The starting design is a 63-residue minibinder with three helices, and the model finds no reliable placement for it on its target, a type II toxin-antitoxin system VapC family toxin from Cytophagales.

Target sequence: MGTAYLLDTNAISKGLRGLFSEDGLAFFRSVVDTEANFSVITRIELLGFNPEDSKTEQTFQLFISEGYEYELTEEIVQATINLRKTVKIKLPDAIIAATALVHKMTLVSDNDTDFLRVPKLKYVNPARL

Starting design: QTLEEIRESFRAALRREYKNDQSAYFADLIFRLFLRYARKHGIEDEAELAAHYREFLRRFLRN

Folding the sequences together gives this model.
Amino acid sequence: MGTAYLLDTNAISKGLRGLFSEDGLAFFRSVVDTEANFSVITRIELLGFNPEDSKTEQTFQLFISEGYEYELTEEIVQATINLRKTVKIKLPDAIIAATALVHKMTLVSDNDTDFLRVPKLKYVNPARL
Amino acid sequence: QTLEEIRESFRAALRREYKNDQSAYFADLIFRLFLRYARKHGIEDEAELAAHYREFLRRFLRN
């Protein structure tokens, strides 16, 4: 199997709004072309945000409806608990990192500060491409 | 109407609301999301793809 990517909220928001460099946007488009994976936490954060224009909100809703959502399973809950015992990381980010770890996915995010500290987490930041 | 003709019509529609660079990016992005939809639903026939793409875009532009 090829590389599977899990997208966090900021990566999705910036990718859908065109807020990466040309290389970052090319990468984001390649992930969408393959399979866009995200946590239920990301759906909550992305759609719970009230963007300024309706096209942006409709684009977010379209992305969520056509992507693959990972639910908060007991396995992910336990992985999140264990992660938070060893890394100082906010709960939403811990759930997203744990989801990537449990499902052996590469996390796509622009939050280097938190995610580079997570052991064994494969990580790509489109902003550094 | 071919899939490519629908795609270009959509890009032209977006130019009325966005700068050219943004309209091209959004048109490509929405097309890629549509291709994910088509793959998920087993849609491979070009006429069927074009019909679904047109309906997909109609909902997006309905704002």

All structures and binding outcomes here are computed from a model of the interface, not measured. Each trial changes a binder residue in the incumbent, the best design so far.

## Trial 1: D21P

D21P puts proline in place of a helix 2 aspartate that has no assignable target contacts. Predicted affinity is about the same, and the starting design stays. The binder still lacks a settled position, so contacts offer no explanation.

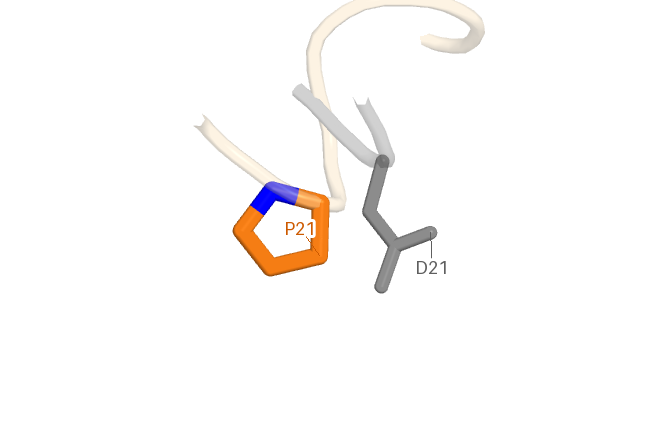
D21P, with the old side chain gray and the new one orange; target residues, blue in close-ups, are too distant to appear here. In every panel, a dashed line is a polar contact in that particular model; the description keeps to bonds found in a majority of the models.

## Trial 2: R39Q

R39Q swaps a helix 2 arginine, its partners unknown, for neutral glutamine. The calculation is indifferent, and the change is dropped. With neither design reliably placed, this says little about what the position needs.

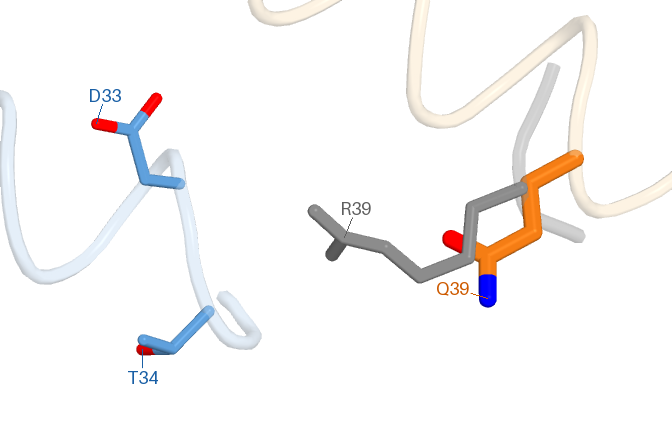
R39Q beside target D33 and T34.

## Trial 3: N63L

N63L replaces the polar C-terminal loop residue, also without defined contacts, with leucine. The variant comes out roughly level in the prediction and is not kept. Its placement remains uncertain.

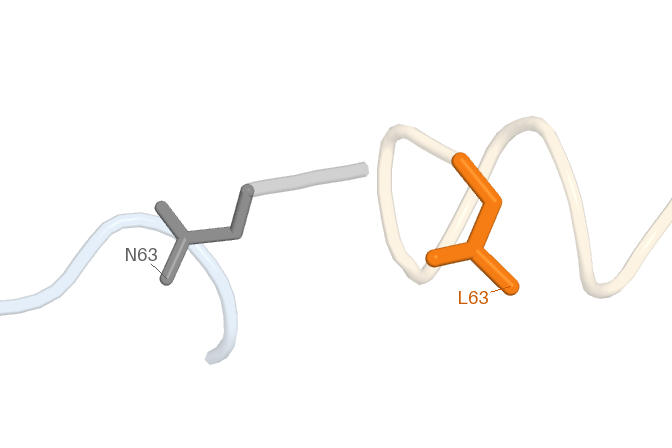
N63L, with the old binder laid onto the new pose and no target residue near enough to draw.

## Trial 4: L33I

L33I moves a side-chain branch closer to the backbone of helix 2, at a leucine with no established partners. The change is predicted to improve binding and is carried forward. The binder now takes a defined position, with I33 against target L62 and E66. Since the two residues are equal in size, a better fit of shape to this target helix is the likely reason.

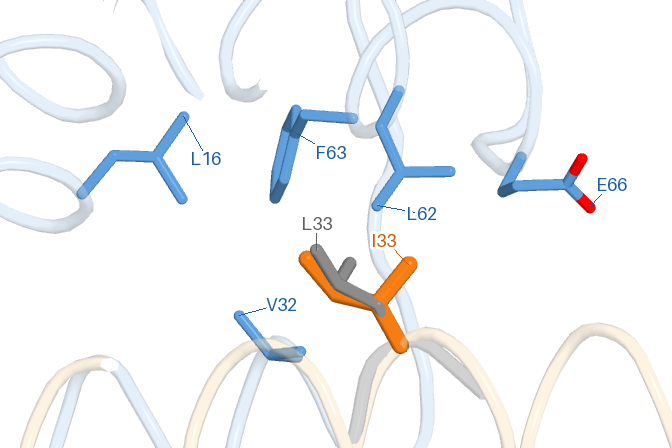
L33I among target L16, V32, L62, F63 and E66.

## Trial 5: F26L

In helix 2, F26 rests against target T59, and F26L trades its ring for a smaller aliphatic group. Predicted affinity increases, making F26L/L33I the incumbent.

L26 only grazes target L16 and T59. Elsewhere, binder Y18 gains a hydrogen bond to target D53, and binder F56 and F60 meet target E66 and K55, respectively. Binder D28 loses its salt bridge to target R29, and binder Y37 eases off target E66. The smaller side chain may let the whole binder settle differently.

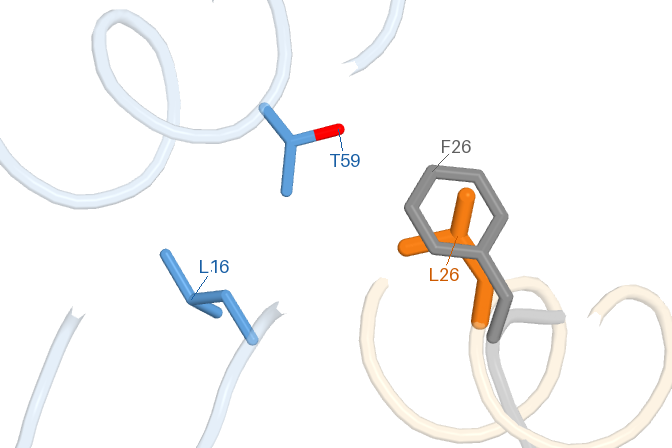
F26L near target L16 and T59.

## Trial 6: R39L

Binder R39 now hydrogen-bonds to the backbone of target D33, and R39L makes this position nonpolar. The calculation strongly disfavors the change, so R39 stays.

Leucine finds no lasting partner. Binder Y37 regains contact with target E66, but binder R36 loses hydrogen bonds to the backbone of target V32 and E66. R39 may help hold its neighbor in place, a role that trial 2 could not reveal in an unplaced binder.

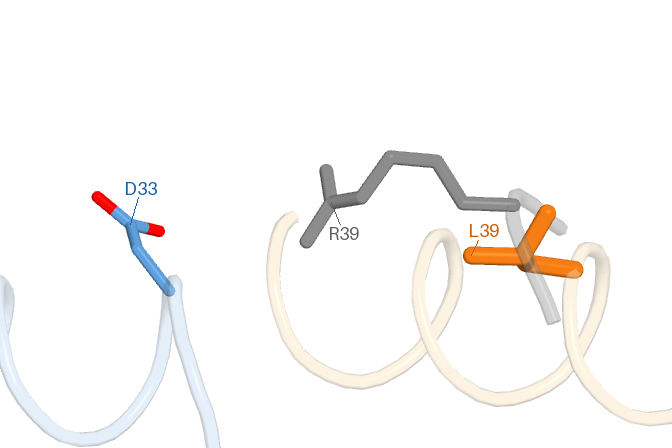
R39L next to target D33.

## Trial 7: Y25M

Y25M substitutes flexible methionine for a helix 2 tyrosine that hydrogen-bonds to the backbone of target G15 and lies against target G18, L25 and R29. Predicted affinity decreases sharply, and the incumbent stands. The model can no longer place the binder reliably, perhaps because methionine supplies neither the flat ring nor the hydroxyl.

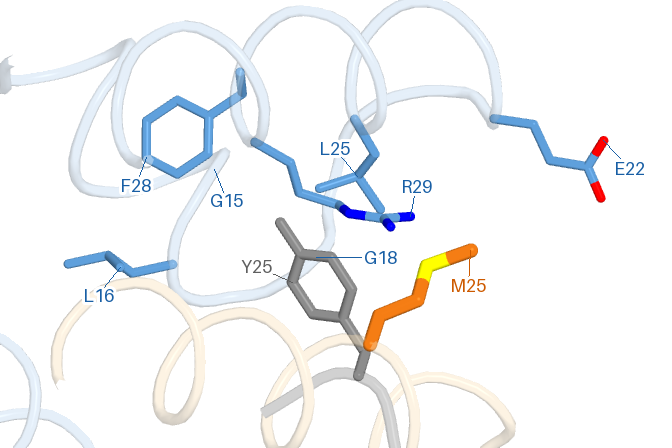
Y25M with nearby target residues, including G15, G18, L25 and R29.

## Trial 8: R32K

R32K keeps the positive charge of a helix 2 arginine that forms a salt bridge with target D33 and lies against the like-charged target R29. The variant comes out far behind in the prediction and is discarded. Its position on the target becomes uncertain. Charge alone seems insufficient: arginine's flat, delocalized guanidinium may engage the aspartate and tolerate a neighboring arginine better than lysine can.

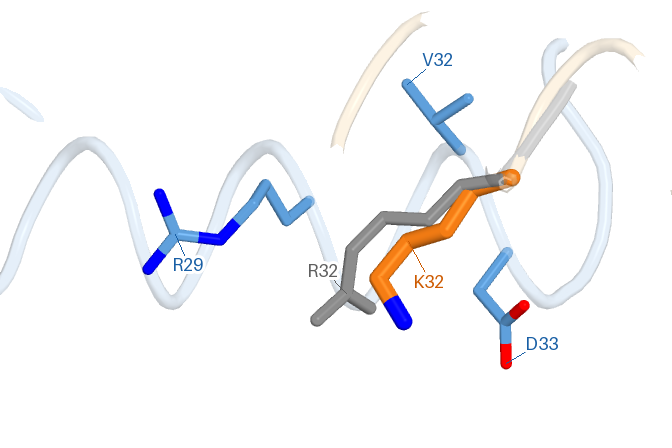
R32K facing target R29, V32 and D33.

## Trial 9: Y25T

Y25T puts a short, branched, hydroxyl-bearing residue where tyrosine reaches target G15, G18, L25 and R29. It is predicted to impair binding, and tyrosine is retained.

T25 keeps only the contact with target L25. Binder L29 leaves target V32, although binder L26 settles against target T59 and binder D28 pairs with target R29. Threonine is probably too short to cover the ring's surface or reach the backbone of target G15.

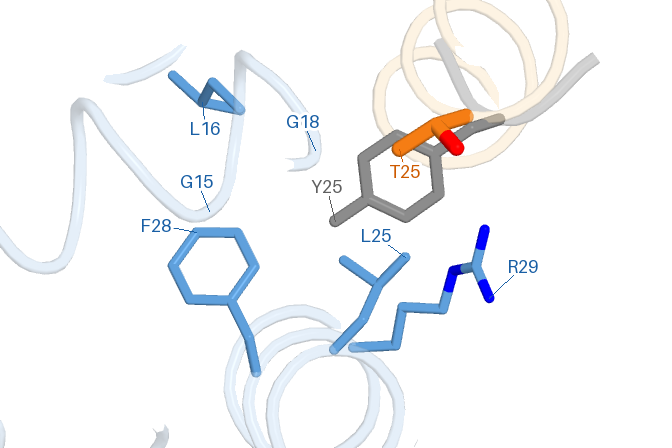
Y25T amid target G15, L16, G18, L25, F28 and R29.

## Trial 10: R62W

R62, in the binder's C-terminal loop, just brushes target Q58, and R62W installs a bulky aromatic there. The change is predicted to be tolerated, without clear benefit, and is not adopted.

Tryptophan touches target Q58 just as lightly. Binder K40 gains a salt bridge to target E35 and binder L61 meets target Q58, while binder F60 leaves target K55. The position appears peripheral.

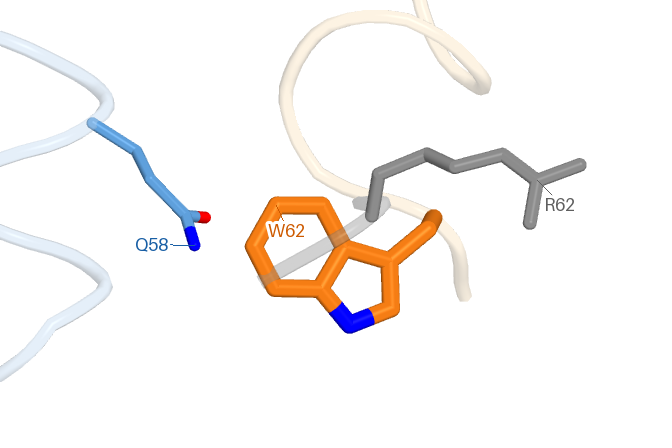
R62W alongside target Q58.

## Trial 11: Y25S

Y25S places small, polar serine where the tyrosine spans target G15, G18, L25 and R29. This is predicted to be very damaging, and the incumbent holds. No dependable binding position remains. Taken with methionine and threonine, serine suggests that neither hydrophobic bulk nor a hydroxyl is enough without tyrosine's shape and reach.

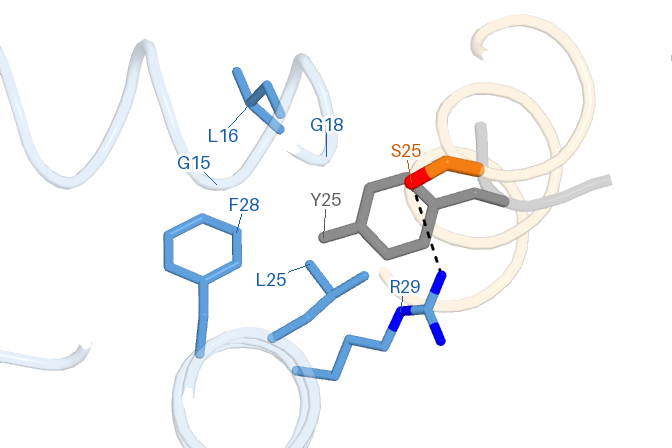
Y25S surrounded by target G15, L16, G18, L25, F28 and R29.

## Trial 12: F60L

F60 in helix 3 lies across target K55, Q58, T59 and L62, and F60L reduces it to leucine. The calculation disfavors the variant, so F60 remains.

L60 still touches target Q58 and L62 but misses K55 and T59, and binder Y18 loses its hydrogen bond to target D53. The broad ring probably spans these turns of the target helix better.

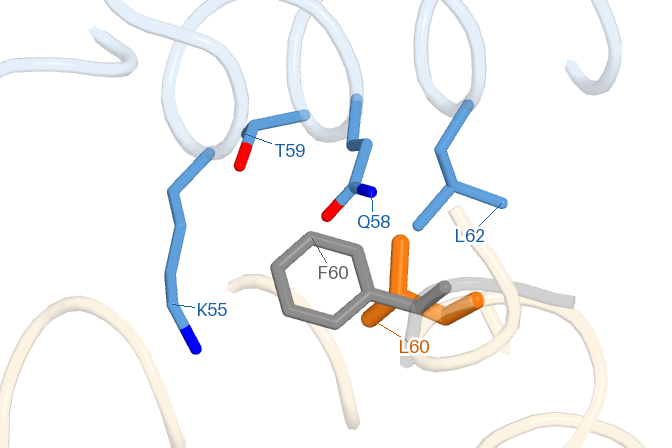
F60L against target K55, Q58, T59 and L62.

## Trial 13: R59S

R59S replaces a helix 3 arginine, salt-bridged to target E66, with serine. A large decrease in predicted affinity follows, and the change is dropped. Serine makes no persistent target contact, and binder F60 slips from target K55. Losing the charge pair may loosen helix 3 against the target.

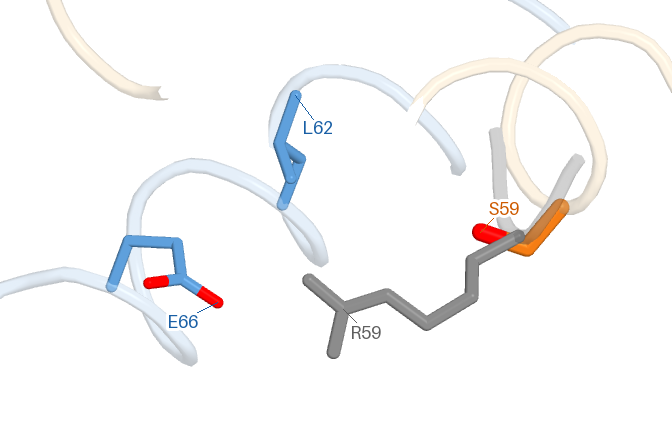
R59S near target L62 and E66.

## Trial 14: Y37L

Y37L exchanges a helix 2 tyrosine, only lightly in contact with target E66, for leucine. It comes out ahead in the prediction, and F26L/L33I/Y37L becomes the incumbent.

L37 nestles against target S65 and E66. Binder Q22 gains a hydrogen bond to the backbone of target R17, binder L26 meets that same residue, and binder I33 reaches target V32. In exchange, binder Y18 lets go of target D53 and K55, and binder I30 draws back from target L62. Leucine may let helix 2 seat better along its length.

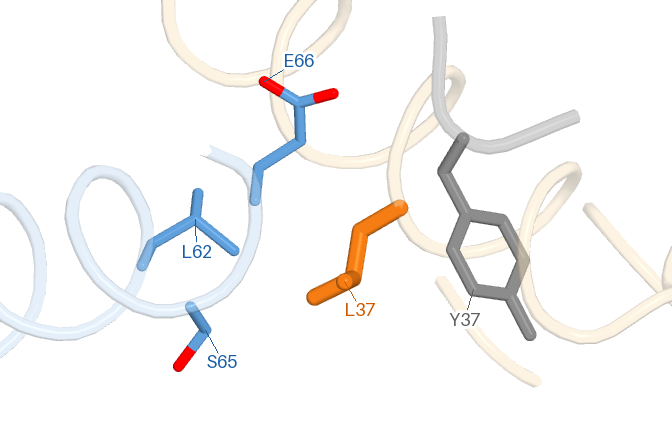
Y37L beside target L62, S65 and E66.

## Trial 15: I30T

I30 in helix 2 skims target T59 and L62, and I30T makes it smaller and more polar. The change is predicted to impair binding severely and is not kept. The binder loses its defined placement. Such light contacts hardly explain this, though isoleucine may support the helix or its nonpolar surroundings.

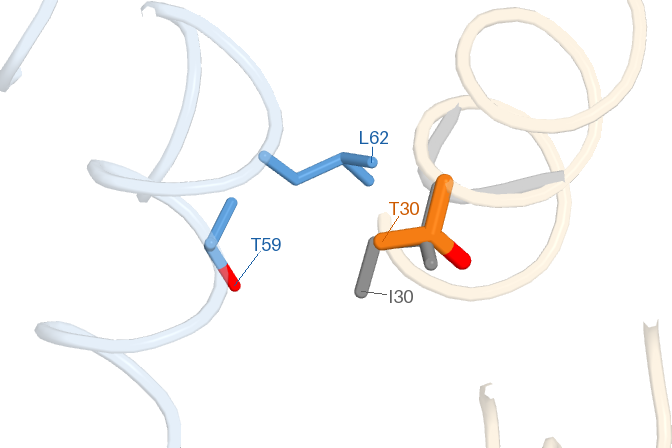
I30T opposite target T59 and L62.

## Trial 16: Y18L

Y18L alters a binder loop tyrosine that has no stable target contact in the incumbent. The variant is heavily disfavored by the calculation, and Y18 stays. The model cannot position it with confidence. Direct contacts do not account for the result; the tyrosine might shape the turn between helices 1 and 2.

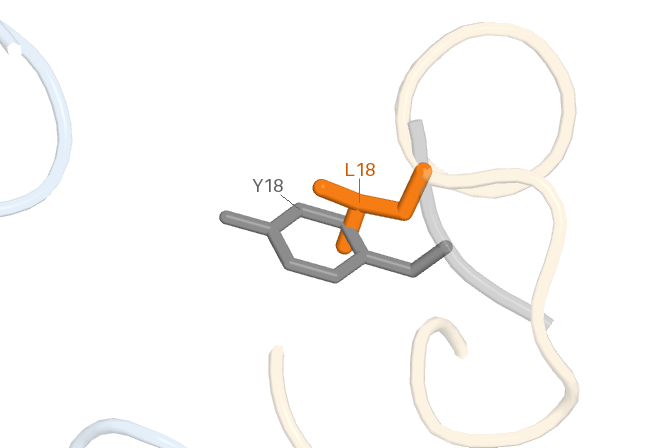
Y18L, with the variant laid onto the earlier design's pose and no target residue within drawing range.

## Trial 17: F34Y

F34Y adds a hydroxyl to a helix 2 ring that just reaches target L62. Predicted affinity decreases, leaving the incumbent in place. Y34 actually sits more firmly against target L62, so contacts do not explain the loss. One possibility is the cost of burying a hydroxyl without a partner.

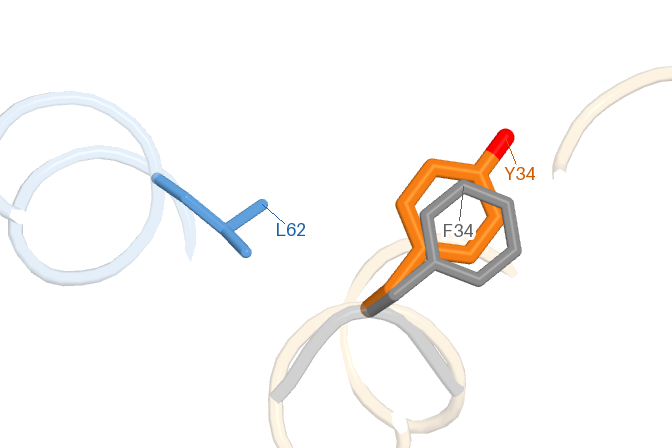
F34Y next to target L62.

## Trial 18: R36M

R36M puts methionine in place of a helix 2 arginine that hydrogen-bonds to the backbone of target V32, D33 and T34 and forms a salt bridge with target E66. The prediction puts the variant far behind, and R36 is retained.

M36 touches target V32 and E66 but cannot replace those polar bonds, which likely accounts for the loss. Binder E17 also loses its salt bridge to target K55, and binder Q22 and L26 release target R17, while binder Y18 returns to target K55.

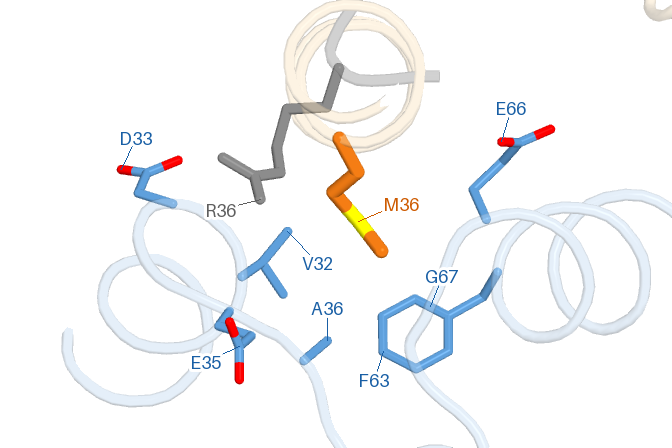
R36M with nearby target residues, including V32, D33, F63 and E66.

## What the predictions favor

The best design overall is F26L/L33I/Y37L, which has a confidently modelled interface and far better predicted binding than the start.

Final design: QTLEEIRESFRAALRREYKNDQSAYLADLIFRIFLRLARKHGIEDEAELAAHYREFLRRFLRN

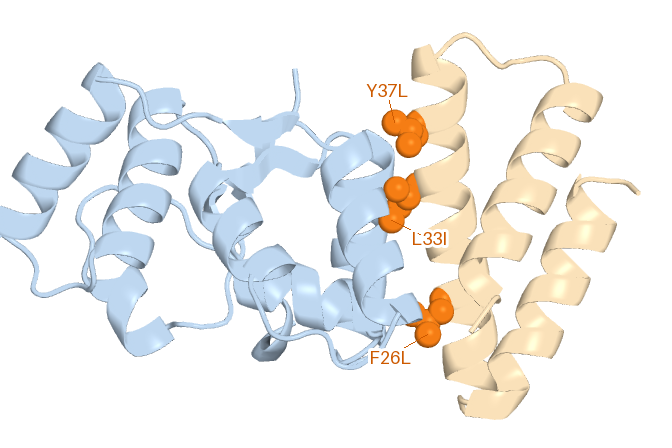
The final complex, with the target pale blue, the binder pale orange and the F26L/L33I/Y37L side chains as orange spheres.

The predictions favor an interface carried mainly by binder helix 2, with aliphatic side chains along its face. Binder I33 fits among target V32, L62, F63 and E66, and the unvaried binder L29 covers target L16, F28 and V32. At binder positions 26 and 37, leucine is preferred to the original aromatics. Rings are favored at binder Y25, whose hydroxyl reaches the backbone of target G15, and at binder F60, which lies on target K55 and Q58.

Around this center, the calculation favors arginine at binder position 32 to pair with target D33, and at 36 to link the backbone of target V32 through T34 with target E66. Binder E17 and K40 add salt bridges to target K55 and E66, though neither is tested. Binder R39 and R59 matter in an earlier incumbent and are worth keeping, even though neither is among the final contacts.

The changes to avoid, by these predictions, are shortening those arginines (even to lysine at binder position 32), removing the rings of binder Y18, Y25 or F60, and adding polarity at binder I30 or F34, however little those two appear to touch the target.